Q: Which surface of the target, a helix-turn-helix transcriptional regulator from Alphaproteobacteria, does the nanobody cover?
Target: MSDVARSFAMSEATFRRSLARSGLGFSRVLQNTRLEKGLALLQATDAPISQIALECGFKTPSHFSDSFKKRFGIKPKAIRSAGD
Starting nanobody: QVQLVESGGGLVQAGGSLRLSCAVSGRTSNIDRAGWFRQAPGKEREFVATIHWVTGSTLYADSVKGRFTISRDTAKNMVFLQMNSLKIEDTALYYCAVALELYTDEVRRPGYWDYWGQGTQVTVSS

Computed backbone of the complex, before any changes:
Amino acid sequence: MSDVARSFAMSEATFRRSLARSGLGFSRVLQNTRLEKGLALLQATDAPISQIALECGFKTPSHFSDSFKKRFGIKPKAIRSAGD
Amino acid sequence: QVQLVESGGGLVQAGGSLRLSCAVSGRTSNIDRAGWFRQAPGKEREFVATIHWVTGSTLYADSVKGRFTISRDTAKNMVFLQMNSLKIEDTALYYCAVALELYTDEVRRPGYWDYWGQGTQVTVSS
Repeated sequence: MSDVARSFAMSEATFRRSLARSGLGFSRVLQNTRLEKGLALLQATDAPISQIALECGFKTPSHFSDSFKKRFGIKPKAIRSAGD
Repeated sequence: QVQLVESGGGLVQAGGSLRLSCAVSGRTSNIDRAGWFRQAPGKEREFVATIHWVTGSTLYADSVKGRFTISRDTAKNMVFLQMNSLKIEDTALYYCAVALELYTDEVRRPGYWDYWGQGTQVTVSS
């Protein structure tokens, strides 16, 4: 929380109120950060999806895959097979 | 700040086709999704199609599935909507839109989109 608030040059309390008004929660910001990392790793490496899930902080590969699909609209496996 | 300019609208007979284009300029490095919405007179703006900028994943409104195709050119920052088998009920002002962060279940809500074009008119005649 505080590190993200410092990046936006505002107090932690103001940052939390801004997230609430915008419909964004702290959990949503954190999870989106993890999923963006997952997308980058899927595109940049050949690492197994289960390894990427753990590196991104997900408890299980299936939770990672479900969350990834909710965010991006396709499963992590499809990133590697879709190509362009 | 992102700017969007639509083109390609016009008058077309039912059963015909049109291709809409949207030029995206300004700070384009953070684009999450592009999309098309439309608004007929007296109606609310409604979702047509979206494409995720990085993954290319698409989602369509049921009323246009199989007839419309959204695409993008990330090198030229362009978004396209190929509209085939046009119907009179497709008549509307068509808007290009960009979002900086959306989940798949949020894409249908106009209020969640960050930047909008001025719109291009599509009129389908019998």

A: It covers a helical face bearing the target's Arg28, Asn32, Glu36 and Leu39, plus a helix end and loop running from Lys70 to Ile74. Numbering is sequential along each chain, not by an antibody scheme. All structures and outcomes here are computed predictions, untested by experiment. Each round changes the best nanobody so far, called the parent sequence.

Q: Round one is R33V, in CDR1. Arg33 hydrogen-bonds to the target's Arg71 backbone, close to that residue's positive charge. What happens?

A: The variant is predicted to bind worse and cannot be placed reliably. Valine may be too small to compensate for the lost bond.

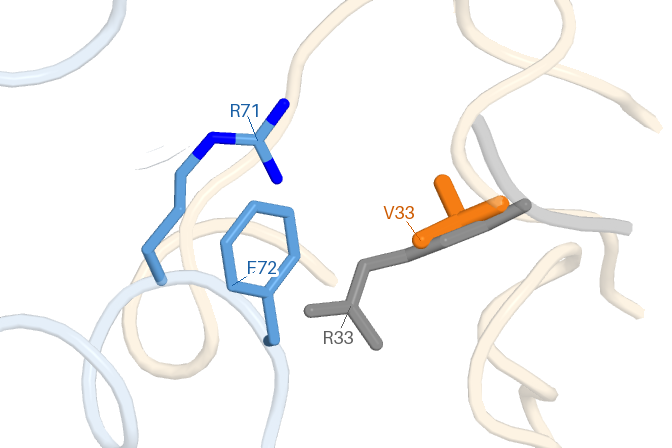
R33V, with the old side chain gray, the new one orange and the target's Arg71 and Phe72 blue. Only one of the repeated predictions is pictured each time, with dashes for its possible hydrogen bonds; the text counts only contacts that most of the models share.

Q: What about R33L with L102I? In CDR3, Leu102's backbone also bonds to the target's Arg71.

A: The pair scores below the parent sequence. Its position is uncertain, and the two effects cannot be separated.

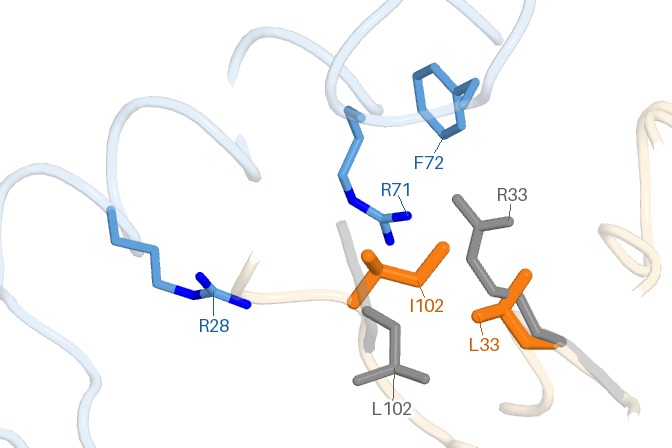
R33L and L102I with the target's Arg28, Arg71 and Phe72.

Q: Next come D32I, V54L and S57N. Asp32 forms a salt bridge with the target's Arg71, near Glu36. In CDR2, Val54 touches the target's Leu39, while Ser57 meets Ile74 and bonds to Gly73's backbone.

A: The predicted effect is negative, with no dependable pose. Losing the salt bridge is one possible cause.

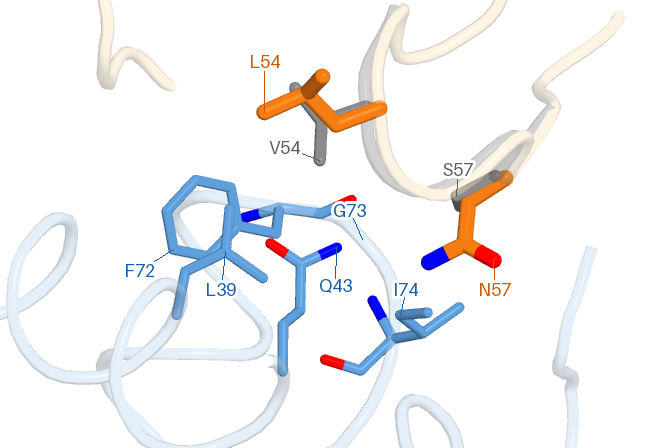
V54L and S57N with the target's Leu39, Gly73 and Ile74.

Q: And G111E, at a CDR3 position without steady target contact?

A: It scores about level, so the parent sequence stays. Glutamate finds no lasting partner either.

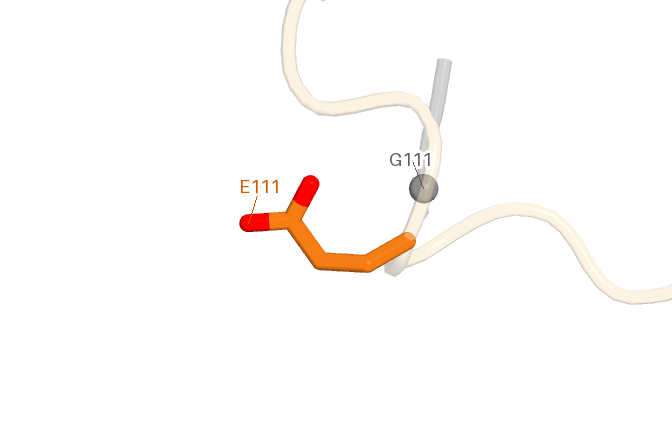
G111E, with no target residue near enough to draw.

Q: CDR3's Tyr103 rests against the target's Arg28, Lys70 and Arg71. What does Y103W do?

A: It is predicted to bind better and is kept. Tryptophan retains those neighbors and adds the target's Gln31, Asn32 and Leu35. Its broader ring probably covers more of the long arginine and lysine side chains and the adjoining helix.

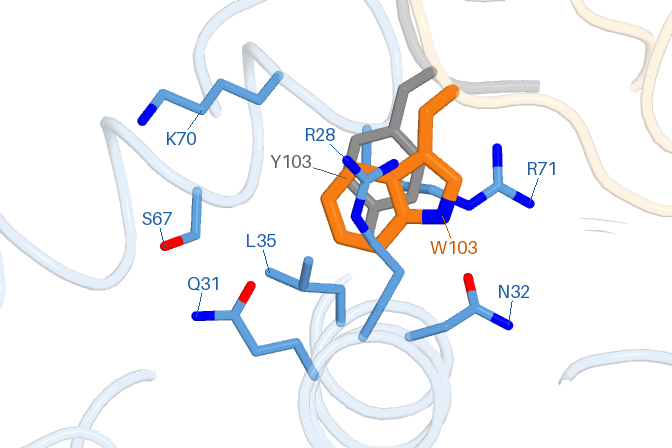
Y103W among the target's Arg28, Gln31, Asn32, Leu35, Lys70 and Arg71.

Q: Now T55V, T104V and R109Y. Thr55 touches the target's Leu39 and Ile79, Thr104 bonds to the backbone of its Lys69, Lys70 and Gly73, and Arg109 has no steady contact.

A: The predicted effect is positive, and all three carry forward. Val55 adds the target's Ile74, plausibly suiting this hydrophobic patch. Val104 loses the hydroxyl's bonds but lies against the target's Lys70, keeping their backbone-to-backbone bond. Tyr109 makes no lasting contact. No single replacement can take the credit.

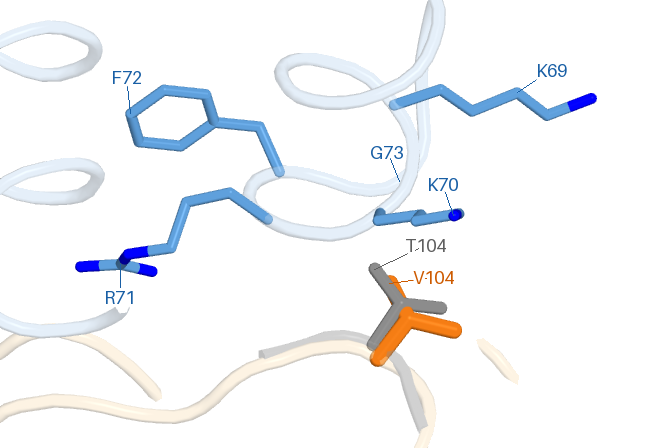
T104V beside the target's Lys69, Lys70 and Gly73.

Q: How do H52L and Y112N fare? His52 leans on the target's Phe72, while Tyr112 has no regular partner.

A: They score far below the parent sequence, without a trustworthy pose. Losing ring-to-ring contact may matter, though neither change is isolated.

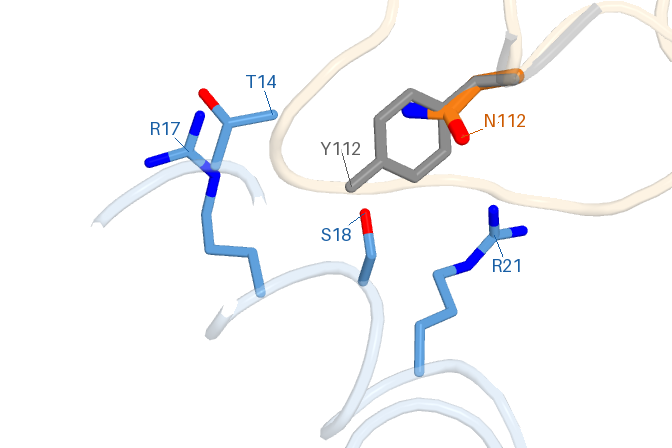
Y112N with the target's Arg17, Ser18 and Arg21.

Q: Glu106 forms a salt bridge with the target's Arg28. What follows from E106Y?

A: It is predicted to bind worse. The nanobody shifts, and tyrosine only grazes the target's Leu24 and Arg28, apparently a poor exchange for a complementary charge.

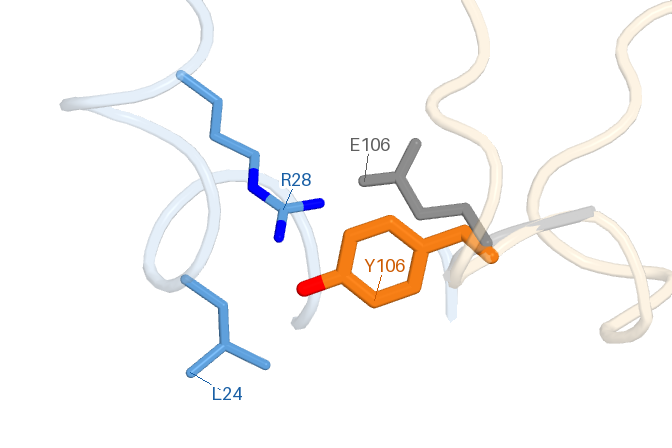
E106Y with the target's Leu24 and Arg28.

Q: Consider D32E, R33P and Y109F. Asp32 pairs with the target's Arg71, Arg33 now bonds to its Phe72 backbone, and Tyr109 remains free.

A: The predicted effect is strongly negative. Glu32 preserves the salt bridge, but neither Pro33 nor Phe109 holds a contact. Proline might distort CDR1 besides removing a bond.

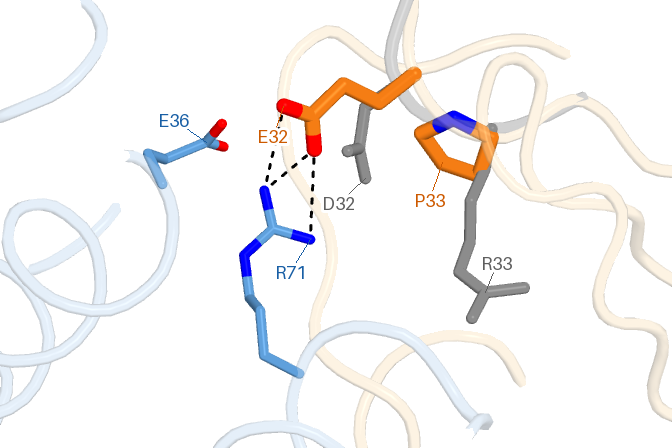
D32E and R33P with the target's Glu36 and Arg71.

Q: What about Y112L, where tyrosine has no steady contact?

A: It scores above the parent sequence and takes its place. Leucine has no steady contact either, and Arg33's bond returns to the target's Arg71 backbone. The contacts do not explain the gain.

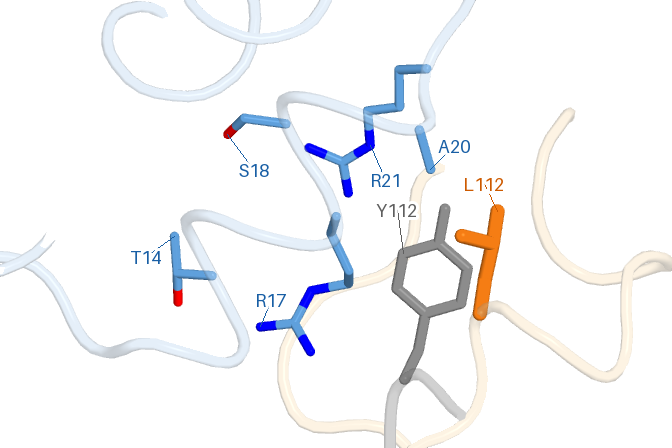
Y112L with the target's Arg17, Ser18 and Arg21.

Q: Val54 now just brushes the target's Leu39 and Gln43. And with V54R?

A: The predicted effect is roughly neutral, so valine stays. Arginine forms a salt bridge with the target's Glu36 but approaches its Arg71, so attraction and repulsion may cancel.

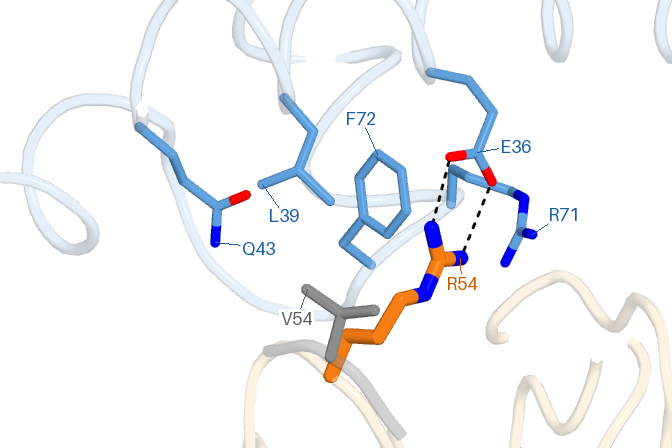
V54R with the target's Glu36, Leu39 and Arg71.

Q: Asp105 currently makes a salt bridge with the target's Arg28. What does D105G do?

A: It is predicted to bind far worse. Glycine has only a glancing contact with the target's Lys70. The charge is gone, and the added flexibility may loosen CDR3.

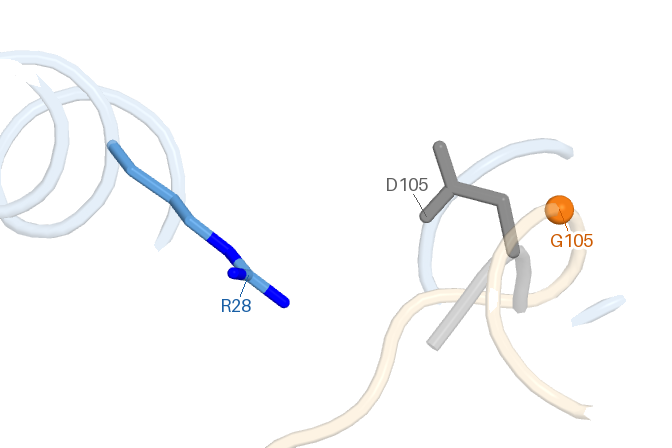
D105G with the target's Arg28.

Q: How about D32W with V54S, replacing the partner of the target's Arg71 and a light contact with its Leu39 and Gln43?

A: They score well below the parent sequence, with no reliable placement. The missing salt bridge is a suspect, though not an isolated one.

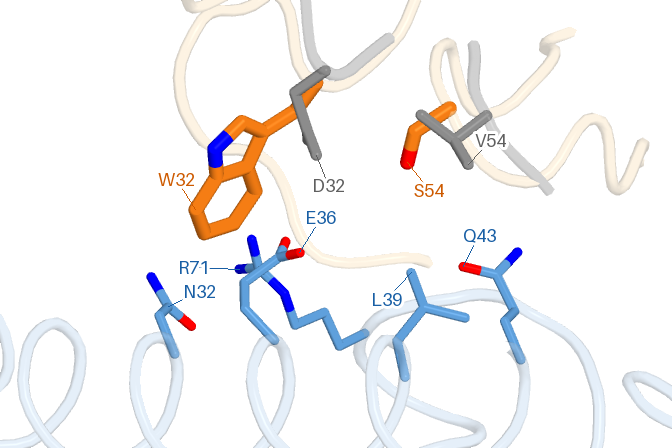
D32W and V54S with the target's Glu36, Leu39 and Arg71.

Q: Next are D32E, W103Y and L112Y. Asp32 pairs with the target's Arg71, Trp103 spans its Arg28 helix, Lys70 and Arg71, and Leu112 lacks steady contact.

A: The predicted effect is heavily negative, and the pose is uncertain. Two earlier gains are undone at once, which may account for it.

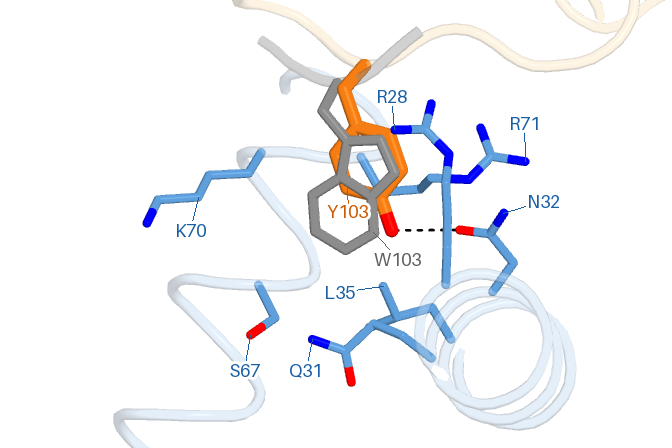
W103Y with the target's Arg28, Asn32, Lys70 and Arg71.

Q: What of L100F, L102K and D105T? Leu100 has no regular partner, Leu102's backbone bonds to the target's Arg71, and Asp105 pairs with its Arg28.

A: This variant is predicted to bind much worse and has no settled position. Adding a positive charge and removing a negative one probably suits this arginine-rich surface poorly.

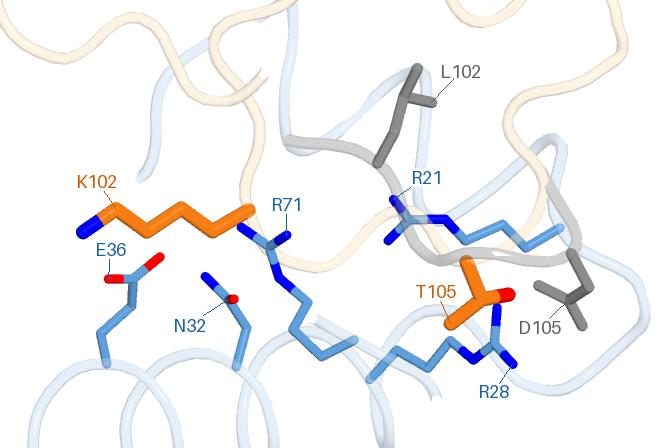
L102K and D105T with the target's Arg28, Asn32 and Arg71.

Q: Now R33W and E101L. Arg33 bonds to the target's Arg71 backbone, and Glu101 touches and hydrogen-bonds to its Asn32.

A: Together they score above the parent sequence, and both are kept. Trp33 lies against the target's Phe72, and Leu101 against its Asn32. Aromatic contact and less charge repulsion may help, though the shares are unknown. The gain comes despite Asp105 losing its salt bridge and Trp103 leaving the target's Gln31 and Leu35.

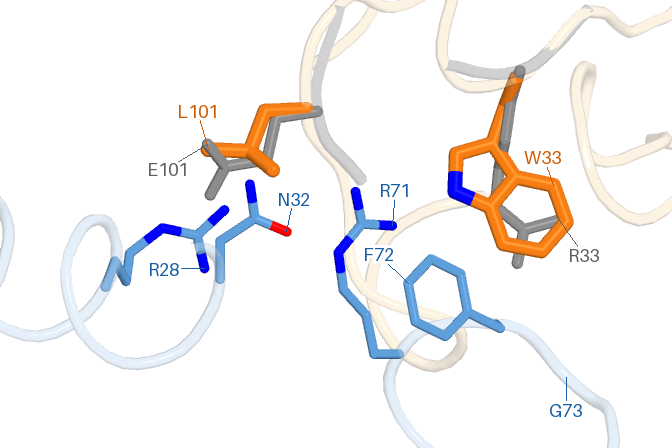
R33W and E101L with the target's Asn32, Arg71 and Phe72.

Q: And L102P, at the residue whose backbone bonds to the target's Arg71?

A: It is predicted to bind far worse. The bond survives and Asp105's salt bridge returns, but the nanobody shifts and Leu101 leaves the target's Asn32. Proline's rigid ring may bend CDR3 unfavorably.

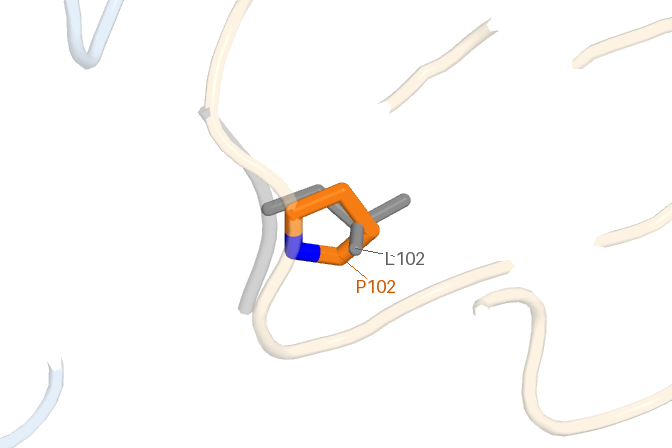
L102P, with no target residue near enough to draw.

Q: Tyr109 still has no steady contact. What does Y109R change?

A: It scores about the same, and tyrosine stays. Arginine is equally unengaged, suggesting that position 109 contributed little in round six.

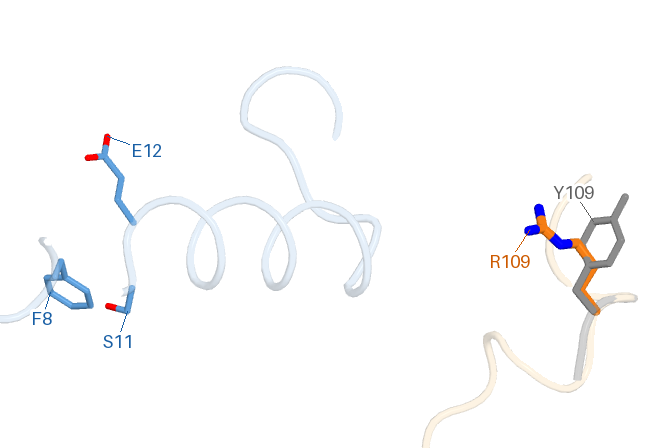
Y109R with the target's Phe8, Ser11 and Glu12.

Q: What about W103Y alone? Trp103 now contacts the target's Arg28, Asn32, Lys70 and Arg71.

A: The predicted effect is negative, so tryptophan remains. The pose moves, and tyrosine keeps only the two arginines, again suggesting that ring size matters.

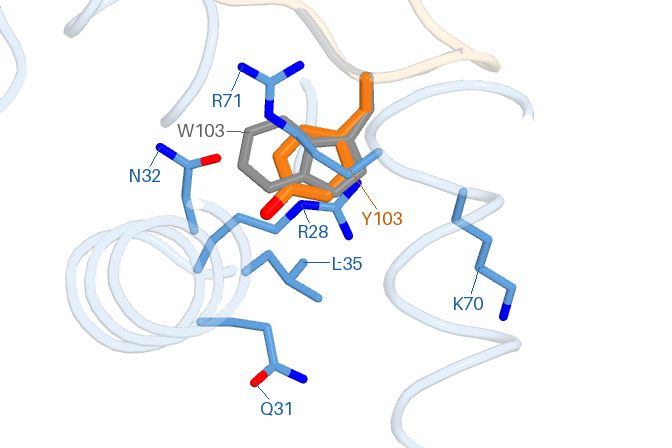
W103Y with the target's Arg28, Asn32, Lys70 and Arg71.

Q: Which design comes out best overall?

A: The round sixteen design, carrying R33W, T55V, E101L, Y103W, T104V, R109Y and Y112L. It is predicted to bind far better than the start, with a confidently modelled interface.
Final nanobody: QVQLVESGGGLVQAGGSLRLSCAVSGRTSNIDWAGWFRQAPGKEREFVATIHWVVGSTLYADSVKGRFTISRDTAKNMVFLQMNSLKIEDTALYYCAVALLLWVDEVRYPGLWDYWGQGTQVTVSS

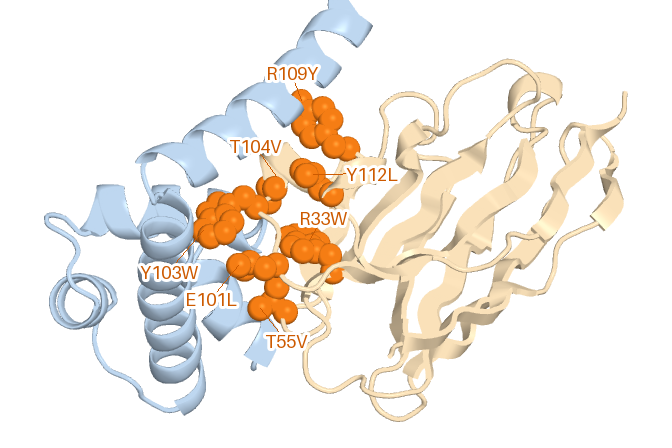
The final complex, with the target pale blue, the binder pale orange and side chains that differ from the start as orange spheres.

Q: What does this target want from a binder?

A: The predictions favor a large aromatic at binder position 103, spread across the target's Arg28, Asn32, Lys70 and Arg71. Around it, the backbones of Leu102 and Val104 bond to the target's Arg71 and Lys70, and Ser57 bonds to its Phe72 backbone. Acidic Asp32 and Glu106 meet the target's Arg71 and Arg28, though only Glu106 is changed alone.

Replacements made in groups also support an aromatic at 33, joining His52 against the target's Phe72, valine at 55 against its Leu39 and Ile79, and leucine at 101 against its Asn32. Asp105 and Leu112 are favored even without steady contacts in the final model.

The predictions discourage proline at 102, glycine at 105, tyrosine at 103 or 106, and valine at 33. A new salt bridge beside a like charge, as at 54, brings no predicted gain.